# An antibody on the helices and loops of a winged helix protein

A tyrosine sits on a short loop in the middle of this site, just past the end of a helix, with aromatic and charged side chains around it. It belongs to the target, a winged helix DNA-binding protein. The binder was an antibody Fv with a heavy chain (HC) and a light chain (LC), each numbered sequentially. All structures and changes in binding described here were computed, and none was checked by experiment.

Target: MSESHNDDVLWIMHMIMHRYRAKQFELLRDGNYDITHMEAKVLSYLGRYPGAVQGDLSRFMERDKAQLARLIKGLRDKSLLTSDPDAVDRRIMRLTLTEAGREVKKIMHLQGQELKKVAIEGLSEEEHQQLLSLVRRVYDNFEQQ

Starting antibody: VH: EVQLLESGGDLIQPGGSLRLSCAASGVRLSKHPVSWVRQAPGKGLEWVSIISAAGNTGYADSVKGRFTISRDNSKNTLYLQMHSLRAEDTAVYYCARHSFELNEVVWGKGTTVTVSS VL: DIVMTQSPSFLSASVGDRVTITCRASQGIDDSLAWYQQKPGKAPKLLIQASDTLASGVPSRFSGSGSGTEFTLTISSLQPEDFATYYCQQFSAYSTTFGQGTKVEIK

Backbone model:
């Protein structure tokens, strides 16, 4: 009862991201890509950090090894990434995007830029900067945890 | 507000050792890749070393075997242990925290290492 | 290591000019490239991440493009505060190497 009133801001942020993800999924499906939000997050990470080990990805995704293994298997079955044992420590699996995986990541990036334009439509430049500043302050509170 | 503060730079003779520190506030270093980058006087930026969130490390060829990057998560501090220093290691050394989520890199102010006789 | 080559190394331009700096990678790096601005005595400042994504708080006159091996940083209308040295950096490998820099001076 007493602790739930702060959820109005976080609740609205949650609903914004829910609608954003639904639209992104619709756009990917219409483009013949069957990619979940979590799979898209994996592709984005690997595109920036090619050859990343599974441990890096596990920490970024905040998921345990079994959950991550299922995501990785799904992406491998779709030929969007490959995994290879590390040359030095063969217990470590290094993950790399395929050409198809890089193309999906590029499409997701372009779609995200378009959805950003929709999201901020009607905001003045001043309003946009104020919103960014306030949301960044909220984000920073969690970075100290 | 995220801040990085380097320390440990000094004047030292060739062959000497130094340990640089980068203390972080406003962010947990364990959540993101963190790197050392140096800049010799009048020269460009040169990547030195990186440690990932999971602890995997990488080194520039020019420093392999002589430098060791590490992170103490309990102290929220990044380190660069330097051995067998050479004149060409003279530079301002920066630490940098990379945030994929925010499309951002936060740099420290730098600490100066001078290696000369 | 992946070698990053910038051109030009030096550029002189007037306020209001459109400025273009290129960066070439010795092998394919997809879009794993960032652009930085550095003013004398200061730490570098991130401008562009992922080849074309503008960093927070960076003026919209800055833009990036490219993928694979060839990348471009563009300043659409040069301002007095934009004279600086610009660097590209690749993140395709753990050896996240930099270009040699492009110094931009105002005429």

Residues marked HC or LC are the antibody's, and the rest are the target's. In the starting model, HC Pro33 and HC Phe100 lay against that central tyrosine, Tyr49, while CDR-H2 gathered around Asp56. Each design was compared with its parent, the best sequence up to that point.

## The heavy chain around Arg136 and Tyr139

The first design combined HC alanine 53 to aspartate with HC serine 99 to tyrosine, and it ranked worse. In the parent, the backbone of HC Ala53 hydrogen-bonded to Arg59, and HC Ser99 only grazed Tyr139. The new complex could not be modelled reliably. A carboxylate near Asp56 or a bulky ring in CDR-H3 might each have been the trouble.

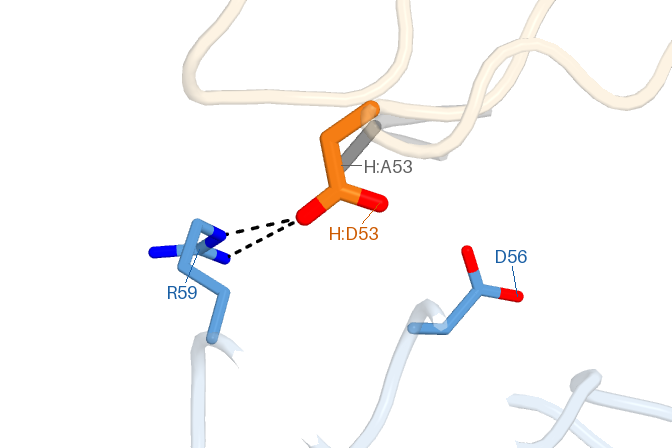
HC alanine 53 to aspartate near Asp56 and Arg59, with the old side chain in gray, the new one in orange and target residues in blue. Dashes in these pictures mark polar contacts in a single prediction; a bond that most other predictions lack is treated as absent in the text.

Pairing HC serine 99 to tyrosine with LC aspartate 31 to serine ranked far worse. Again no dependable binding geometry emerged. LC Asp31 had formed a salt bridge with Lys105, which a neutral serine cannot do. The tyrosine was common to both setbacks, making it a suspect, though it was never tested alone.

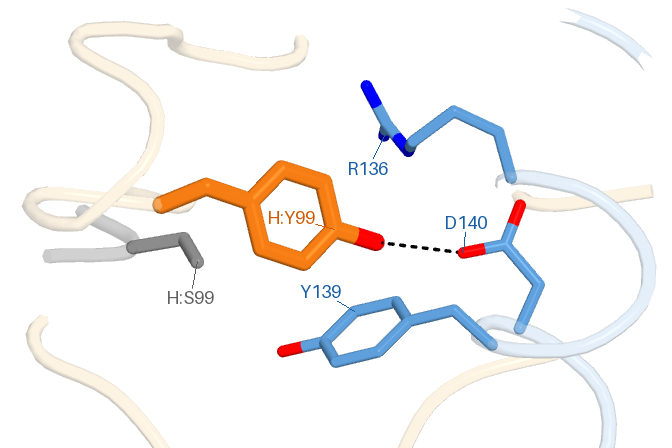
HC serine 99 to tyrosine, shown with Arg136, Tyr139 and Asp140.

HC leucine 102 to serine was inferior by the score. This CDR-H3 leucine had rested against Arg136 and Tyr139, and without it the antibody's placement became uncertain. Serine is probably too small and polar to cover an aromatic ring and the hydrocarbon stem of an arginine.

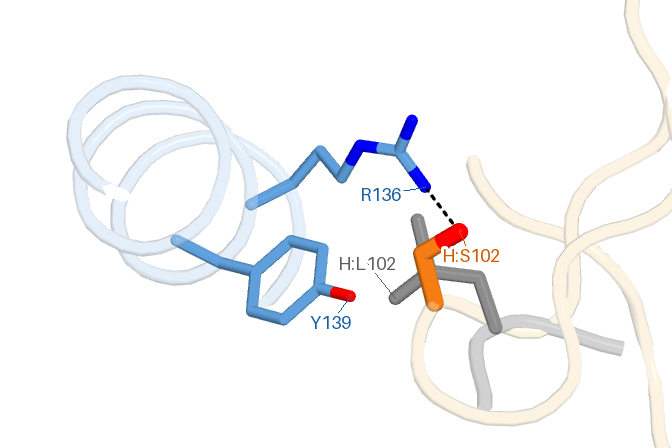
HC leucine 102 to serine beside Arg136 and Tyr139.

With HC lysine 31 to tyrosine and HC glutamate 104 to tryptophan, the design ranked far worse. HC Lys31, in CDR-H1, had only skimmed Phe142, Glu143 and Gln145, whereas HC Glu104 had a salt bridge to Arg136. Losing that charge pair is a plausible cause, but the model was too uncertain to read and the substitutions were not separated.

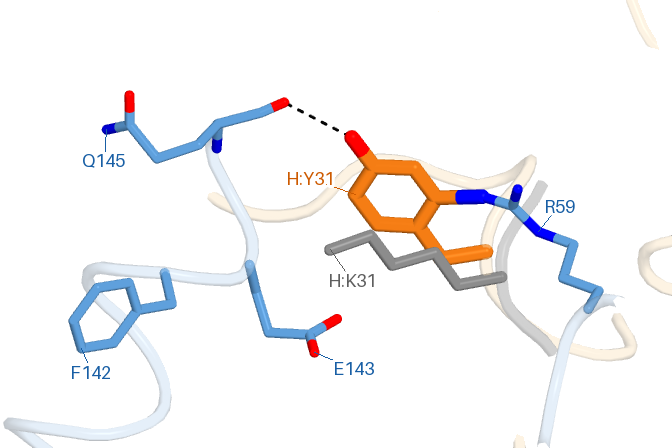
HC lysine 31 to tyrosine, with Arg59, Phe142, Glu143 and Gln145.

## Contacts from His109 to Val53

LC threonine 53 to valine together with LC serine 56 to proline, both in CDR-L2, ranked about level with the parent. The valine settled against His109, which the threonine had hardly reached, and LC position 56 made no lasting contact as either residue. The starting sequence remained the parent.

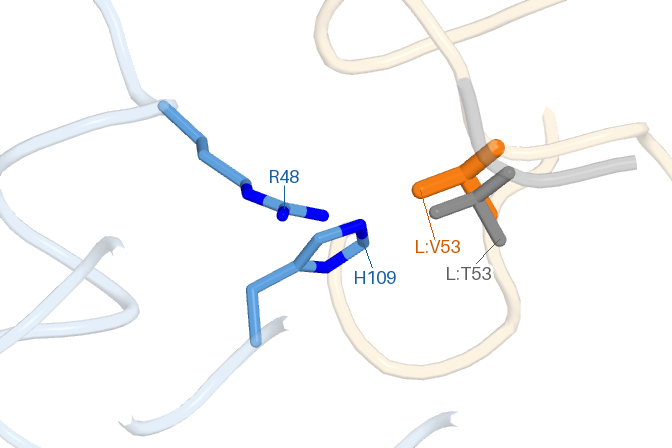
LC threonine 53 to valine, shown with Arg48 and His109.

HC asparagine 56 to serine plus LC phenylalanine 91 to tyrosine ranked better, and both were carried forward. The CDR-H2 serine gave up the asparagine's hydrogen bond to Asp56 and only brushed Val53 and Arg94. In CDR-L3, the tyrosine leaned on Arg48, where the phenylalanine had been in faint contact with Arg48, Tyr49 and Pro50. HC His98 and LC Gln49 also gained hydrogen bonds to Arg48. A closer fit around that arginine may explain the gain, although neither substitution can take the credit alone.

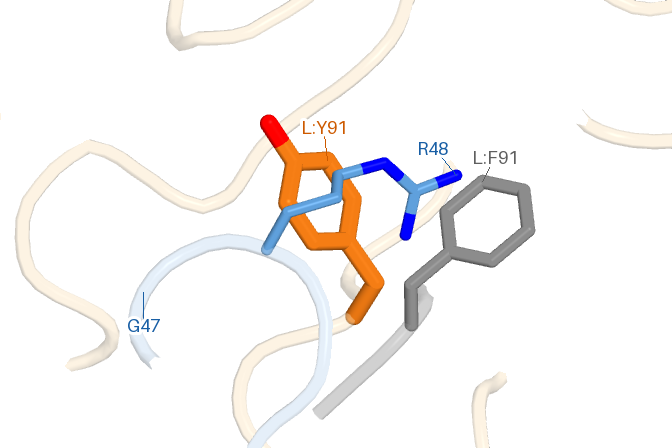
LC phenylalanine 91 to tyrosine next to Gly47 and Arg48.

Combining HC valine 27 to threonine with HC serine 56 to threonine left the ranking essentially unchanged. Each threonine kept the marginal contacts of its predecessor, to Glu143 at position 27 and to Val53 and Arg94 at position 56. Elsewhere, LC Thr53 gained a hydrogen bond and closer contact with His109, while HC His32 lost its bond to Glu143. Neither substitution was kept.

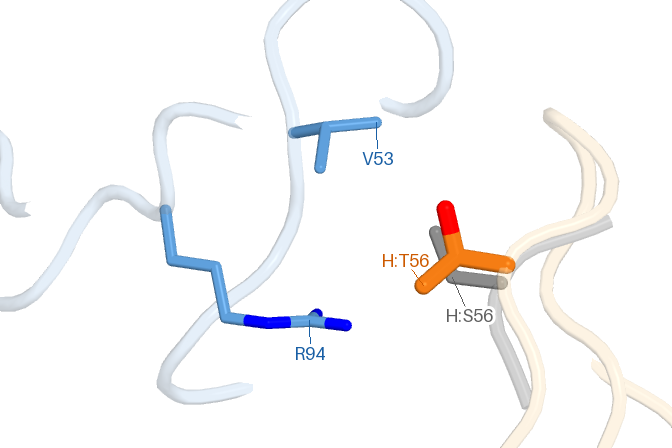
HC serine 56 to threonine near Val53 and Arg94.

HC leucine 102 to aspartate ranked far worse. The leucine's fit against Arg136 and Tyr139 gave way to a complex with no reliable arrangement. An acid beside an arginine looks attractive, but aspartate is short and costly to strip of water, and it probably could not replace the nonpolar surface.

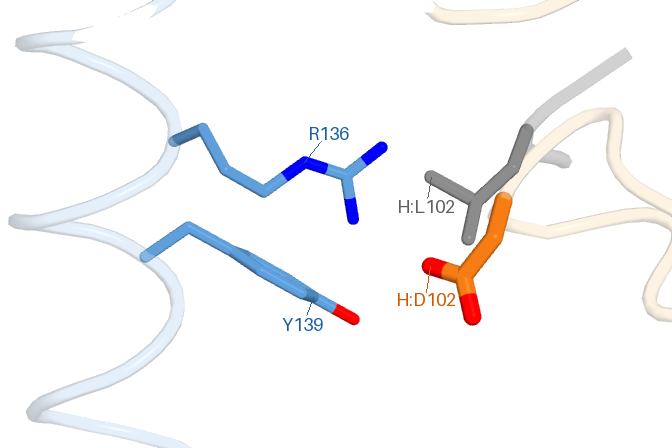
HC leucine 102 to aspartate beside Arg136 and Tyr139.

On its own, LC threonine 53 to valine ranked no better or worse than the parent and was not retained. As before, a light touch on His109 became a firmer one. Valine and threonine are nearly the same shape, and this spot seemed to tolerate either a methyl or a hydroxyl.

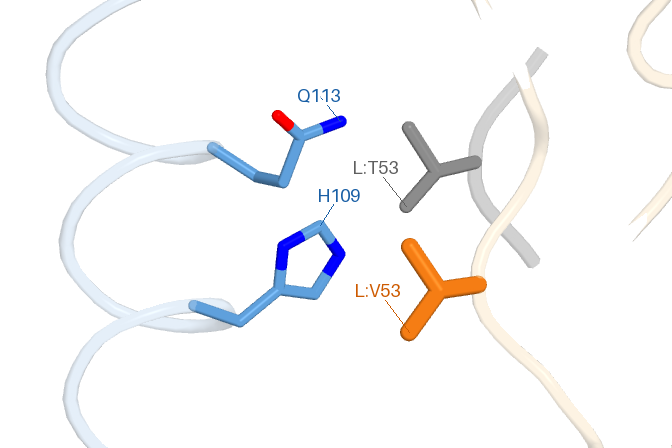
LC threonine 53 to valine, with His109 and Gln113.

## CDR-H3 between Tyr45, Phe60 and Tyr139

A design carrying HC glycine 55 to serine and HC phenylalanine 100 to threonine was inferior by the score. HC position 55 stayed clear of the target. HC Phe100 had nestled among Ser44, Tyr45, Arg48, Tyr49 and Phe60; the threonine still met the aromatic residues, but lost Ser44 and held Arg48 through a backbone hydrogen bond. HC His98 and LC Gln49 lost their bonds to Arg48, while HC Ala53 gained a backbone bond to Asp56. Threonine probably underfilled the pocket, though replacing a flexible glycine could also have mattered.

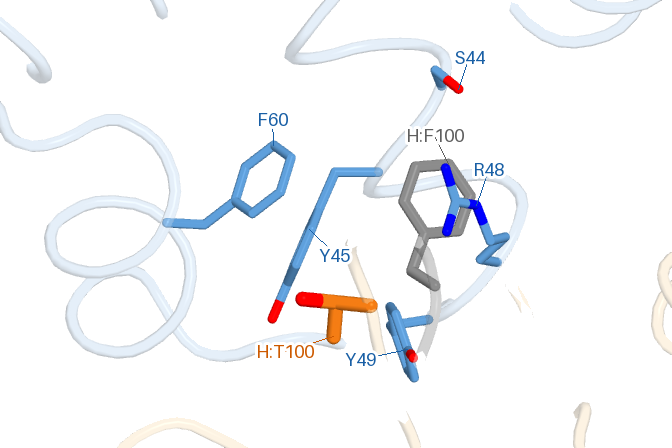
HC phenylalanine 100 to threonine among Ser44, Tyr45, Arg48, Tyr49 and Phe60.

HC leucine 102 to arginine ranked worse. The arginine lay along Arg136, made a backbone hydrogen bond to it and formed a salt bridge with Asp140. However, it put two positive charges side by side and gave up the leucine's contact with Tyr139. HC Phe100 also slipped away from Ser44 and Tyr45, and HC His98 lost its bond to Arg48. New contacts from HC Ser56 to Val53 and LC Asp30 to Lys105 did not compensate. Together with serine and aspartate, this suggested that the position needs a hydrophobic side chain.

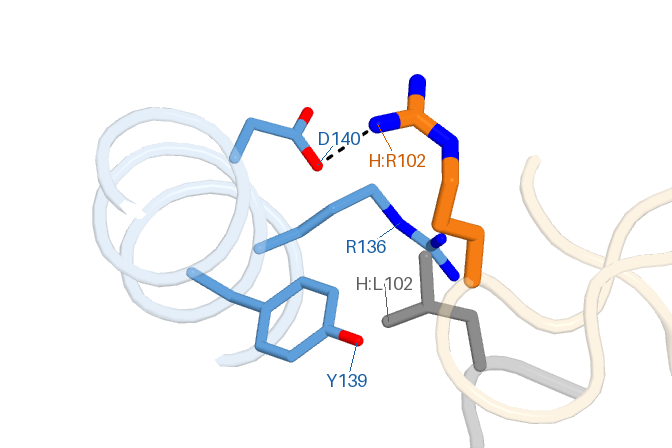
HC leucine 102 to arginine, shown with Arg136, Tyr139 and Asp140.

HC glutamate 101 to tyrosine with LC tyrosine 91 to arginine also ranked worse. The new HC tyrosine kept the glutamate's contact with Tyr139, lay against Phe60 and hydrogen-bonded to its backbone, and HC Ala53 again bonded to Asp56. The LC arginine, though, only grazed Arg48 and Pro50, and the bond from HC His98 to Arg48 disappeared. Trading a ring on Arg48 for a like charge may have outweighed any benefit in the heavy chain.

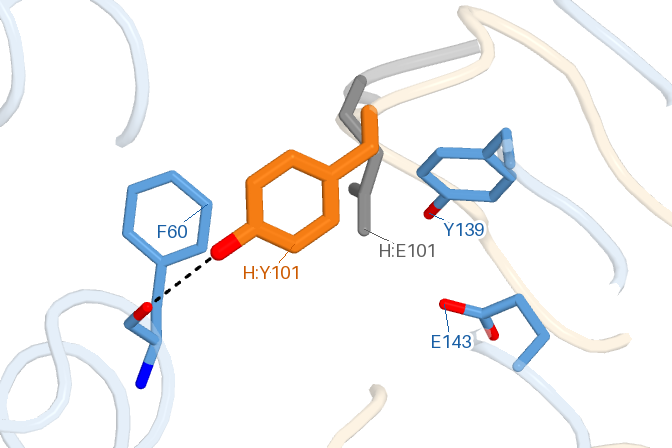
HC glutamate 101 to tyrosine, with Phe60, Tyr139 and Glu143.

## The CDR-H1, CDR-L1 and CDR-H2 edges

HC valine 27 to leucine made no real difference to the ranking, and the parent stood. The valine's slight contact with Glu143 vanished, while LC Thr53 picked up a hydrogen bond to His109. As with threonine here, the side chain seemed too peripheral to matter much.

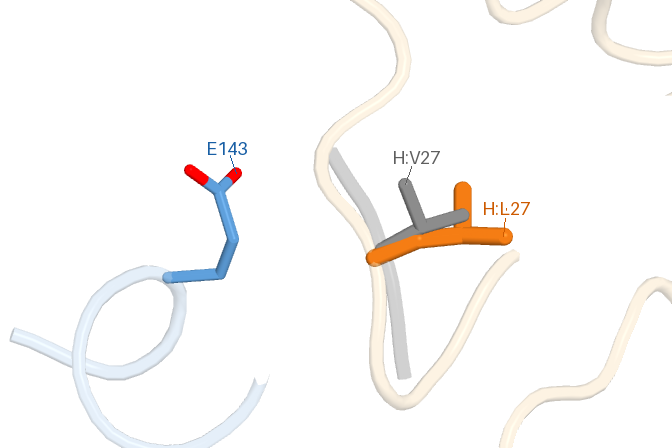
HC valine 27 to leucine near Glu143.

LC aspartate 30 to tyrosine was superior by the score and became the parent. In CDR-L1, the aspartate had sat against Arg102 and formed a salt bridge with it. The tyrosine lay across both Arg102 and Glu99 and hydrogen-bonded to the latter, although HC His32 lost its bond to Glu143. Exposed salt bridges often contribute little, and a ring that covered both side chains was probably worth more.

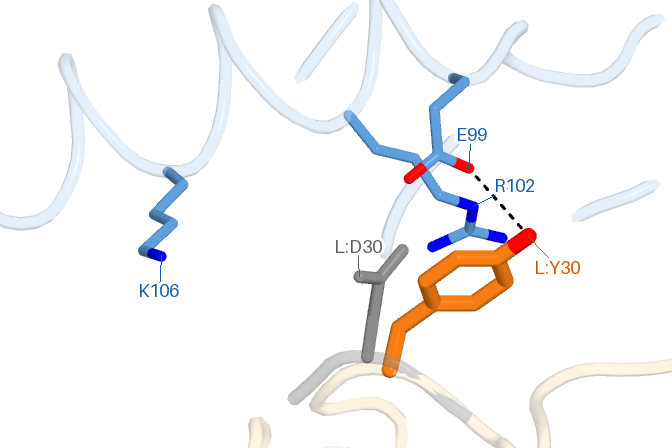
LC aspartate 30 to tyrosine, shown with Glu99, Arg102 and Lys106.

Changing HC alanine 53 to leucine ranked better, and the leucine was kept. It preserved the backbone hydrogen bond that the alanine made to Asp56 in this parent, and added side-chain contact with Arg59 and Phe60, while HC Glu101 lost touch with Phe60. The likely benefit was covering nonpolar surface beyond alanine's reach, something the earlier aspartate would have been poorly suited to do.

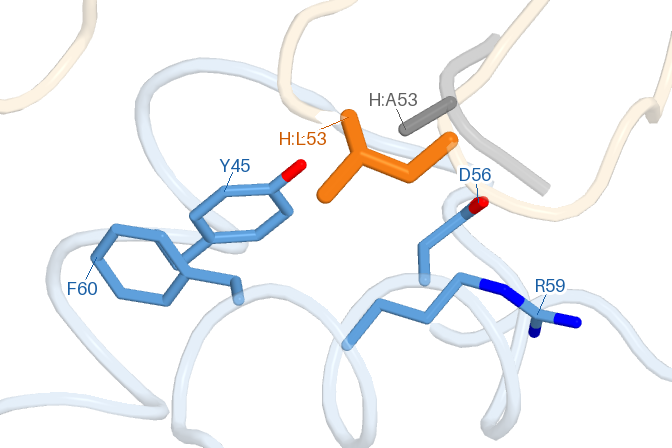
HC alanine 53 to leucine among Tyr45, Asp56, Arg59 and Phe60.

HC arginine 28 to isoleucine ranked about the same, so the parent did not change. This CDR-H1 arginine had contacted Glu143 and Gln144 in the starting model, but by now neither it nor the isoleucine engaged the target consistently.

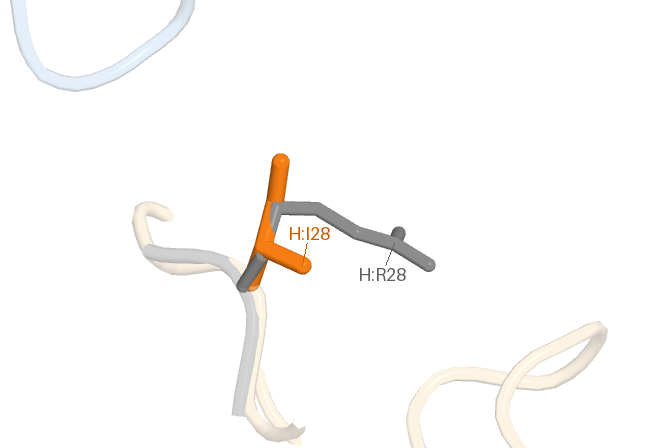
HC arginine 28 to isoleucine, with no target residue close enough to draw.

HC arginine 28 to isoleucine combined with HC serine 56 to valine was superior by the score, and both were adopted. The isoleucine only skimmed Glu143, Gln144 and Gln145. The valine exchanged the serine's hydrogen bond to Arg94, present in this parent, for nonpolar contact with Val53. HC Glu101 regained Phe60, and LC Tyr94 lost contact with Gly51. Since the isoleucine alone had changed little, the valine probably drove the gain. Threonine has a similar shape, but its hydroxyl may explain why it had not settled against Val53.

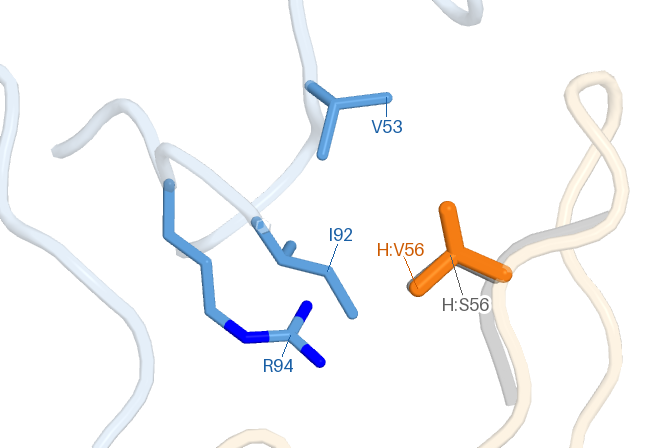
HC serine 56 to valine, with Val53, Ile92 and Arg94.

## The whole interface

That design was the best overall and ranked far better than the start, with a confidently predicted interface. It carried HC Ile28, HC Leu53, HC Val56, LC Tyr30 and LC Tyr91.

Final antibody: VH: EVQLLESGGDLIQPGGSLRLSCAASGVILSKHPVSWVRQAPGKGLEWVSIISLAGVTGYADSVKGRFTISRDNSKNTLYLQMHSLRAEDTAVYYCARHSFELNEVVWGKGTTVTVSS VL: DIVMTQSPSFLSASVGDRVTITCRASQGIYDSLAWYQQKPGKAPKLLIQASDTLASGVPSRFSGSGSGTEFTLTISSLQPEDFATYYCQQYSAYSTTFGQGTKVEIK

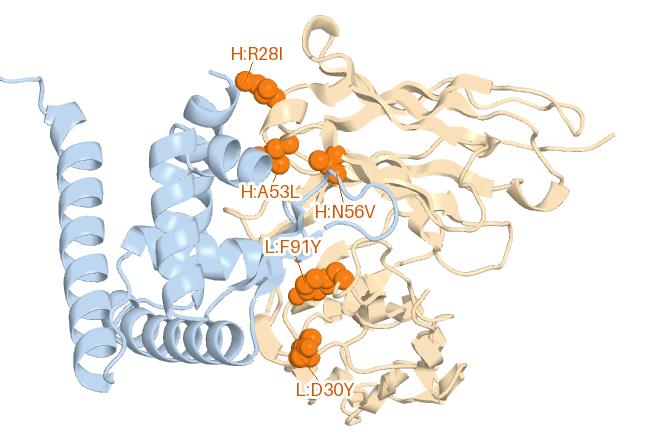
The final complex, with the target in pale blue, the antibody in pale orange and side chains that differ from the start as orange spheres.

For this target, the predictions favored a hydrophobic CDR-H3 core: a large ring at HC 100 among Tyr45, Arg48, Tyr49 and Phe60, and leucine at HC 102 against Arg136 and Tyr139. In CDR-H2 they favored nonpolar side chains, with leucine at HC 53 on Arg59 and Phe60 and valine at HC 56 on Val53, while HC Ser52 and the loop backbone hydrogen-bonded to Asp56. In the light chain they favored tyrosine against the target's arginines, at LC 30 for Arg102 and, less certainly, at LC 91 for Arg48. The tested substitutions at HC 27, HC 28, LC 53 and LC 56 appeared to matter little.

The clearest thing to avoid was a polar or charged residue at HC 102. On weaker evidence from paired substitutions, the predictions also argued against a bulky residue at HC 99, a small one at HC 100, a positive charge at LC 91, and removing the acids at HC 104 and LC 31 that paired with Arg136 and Lys105.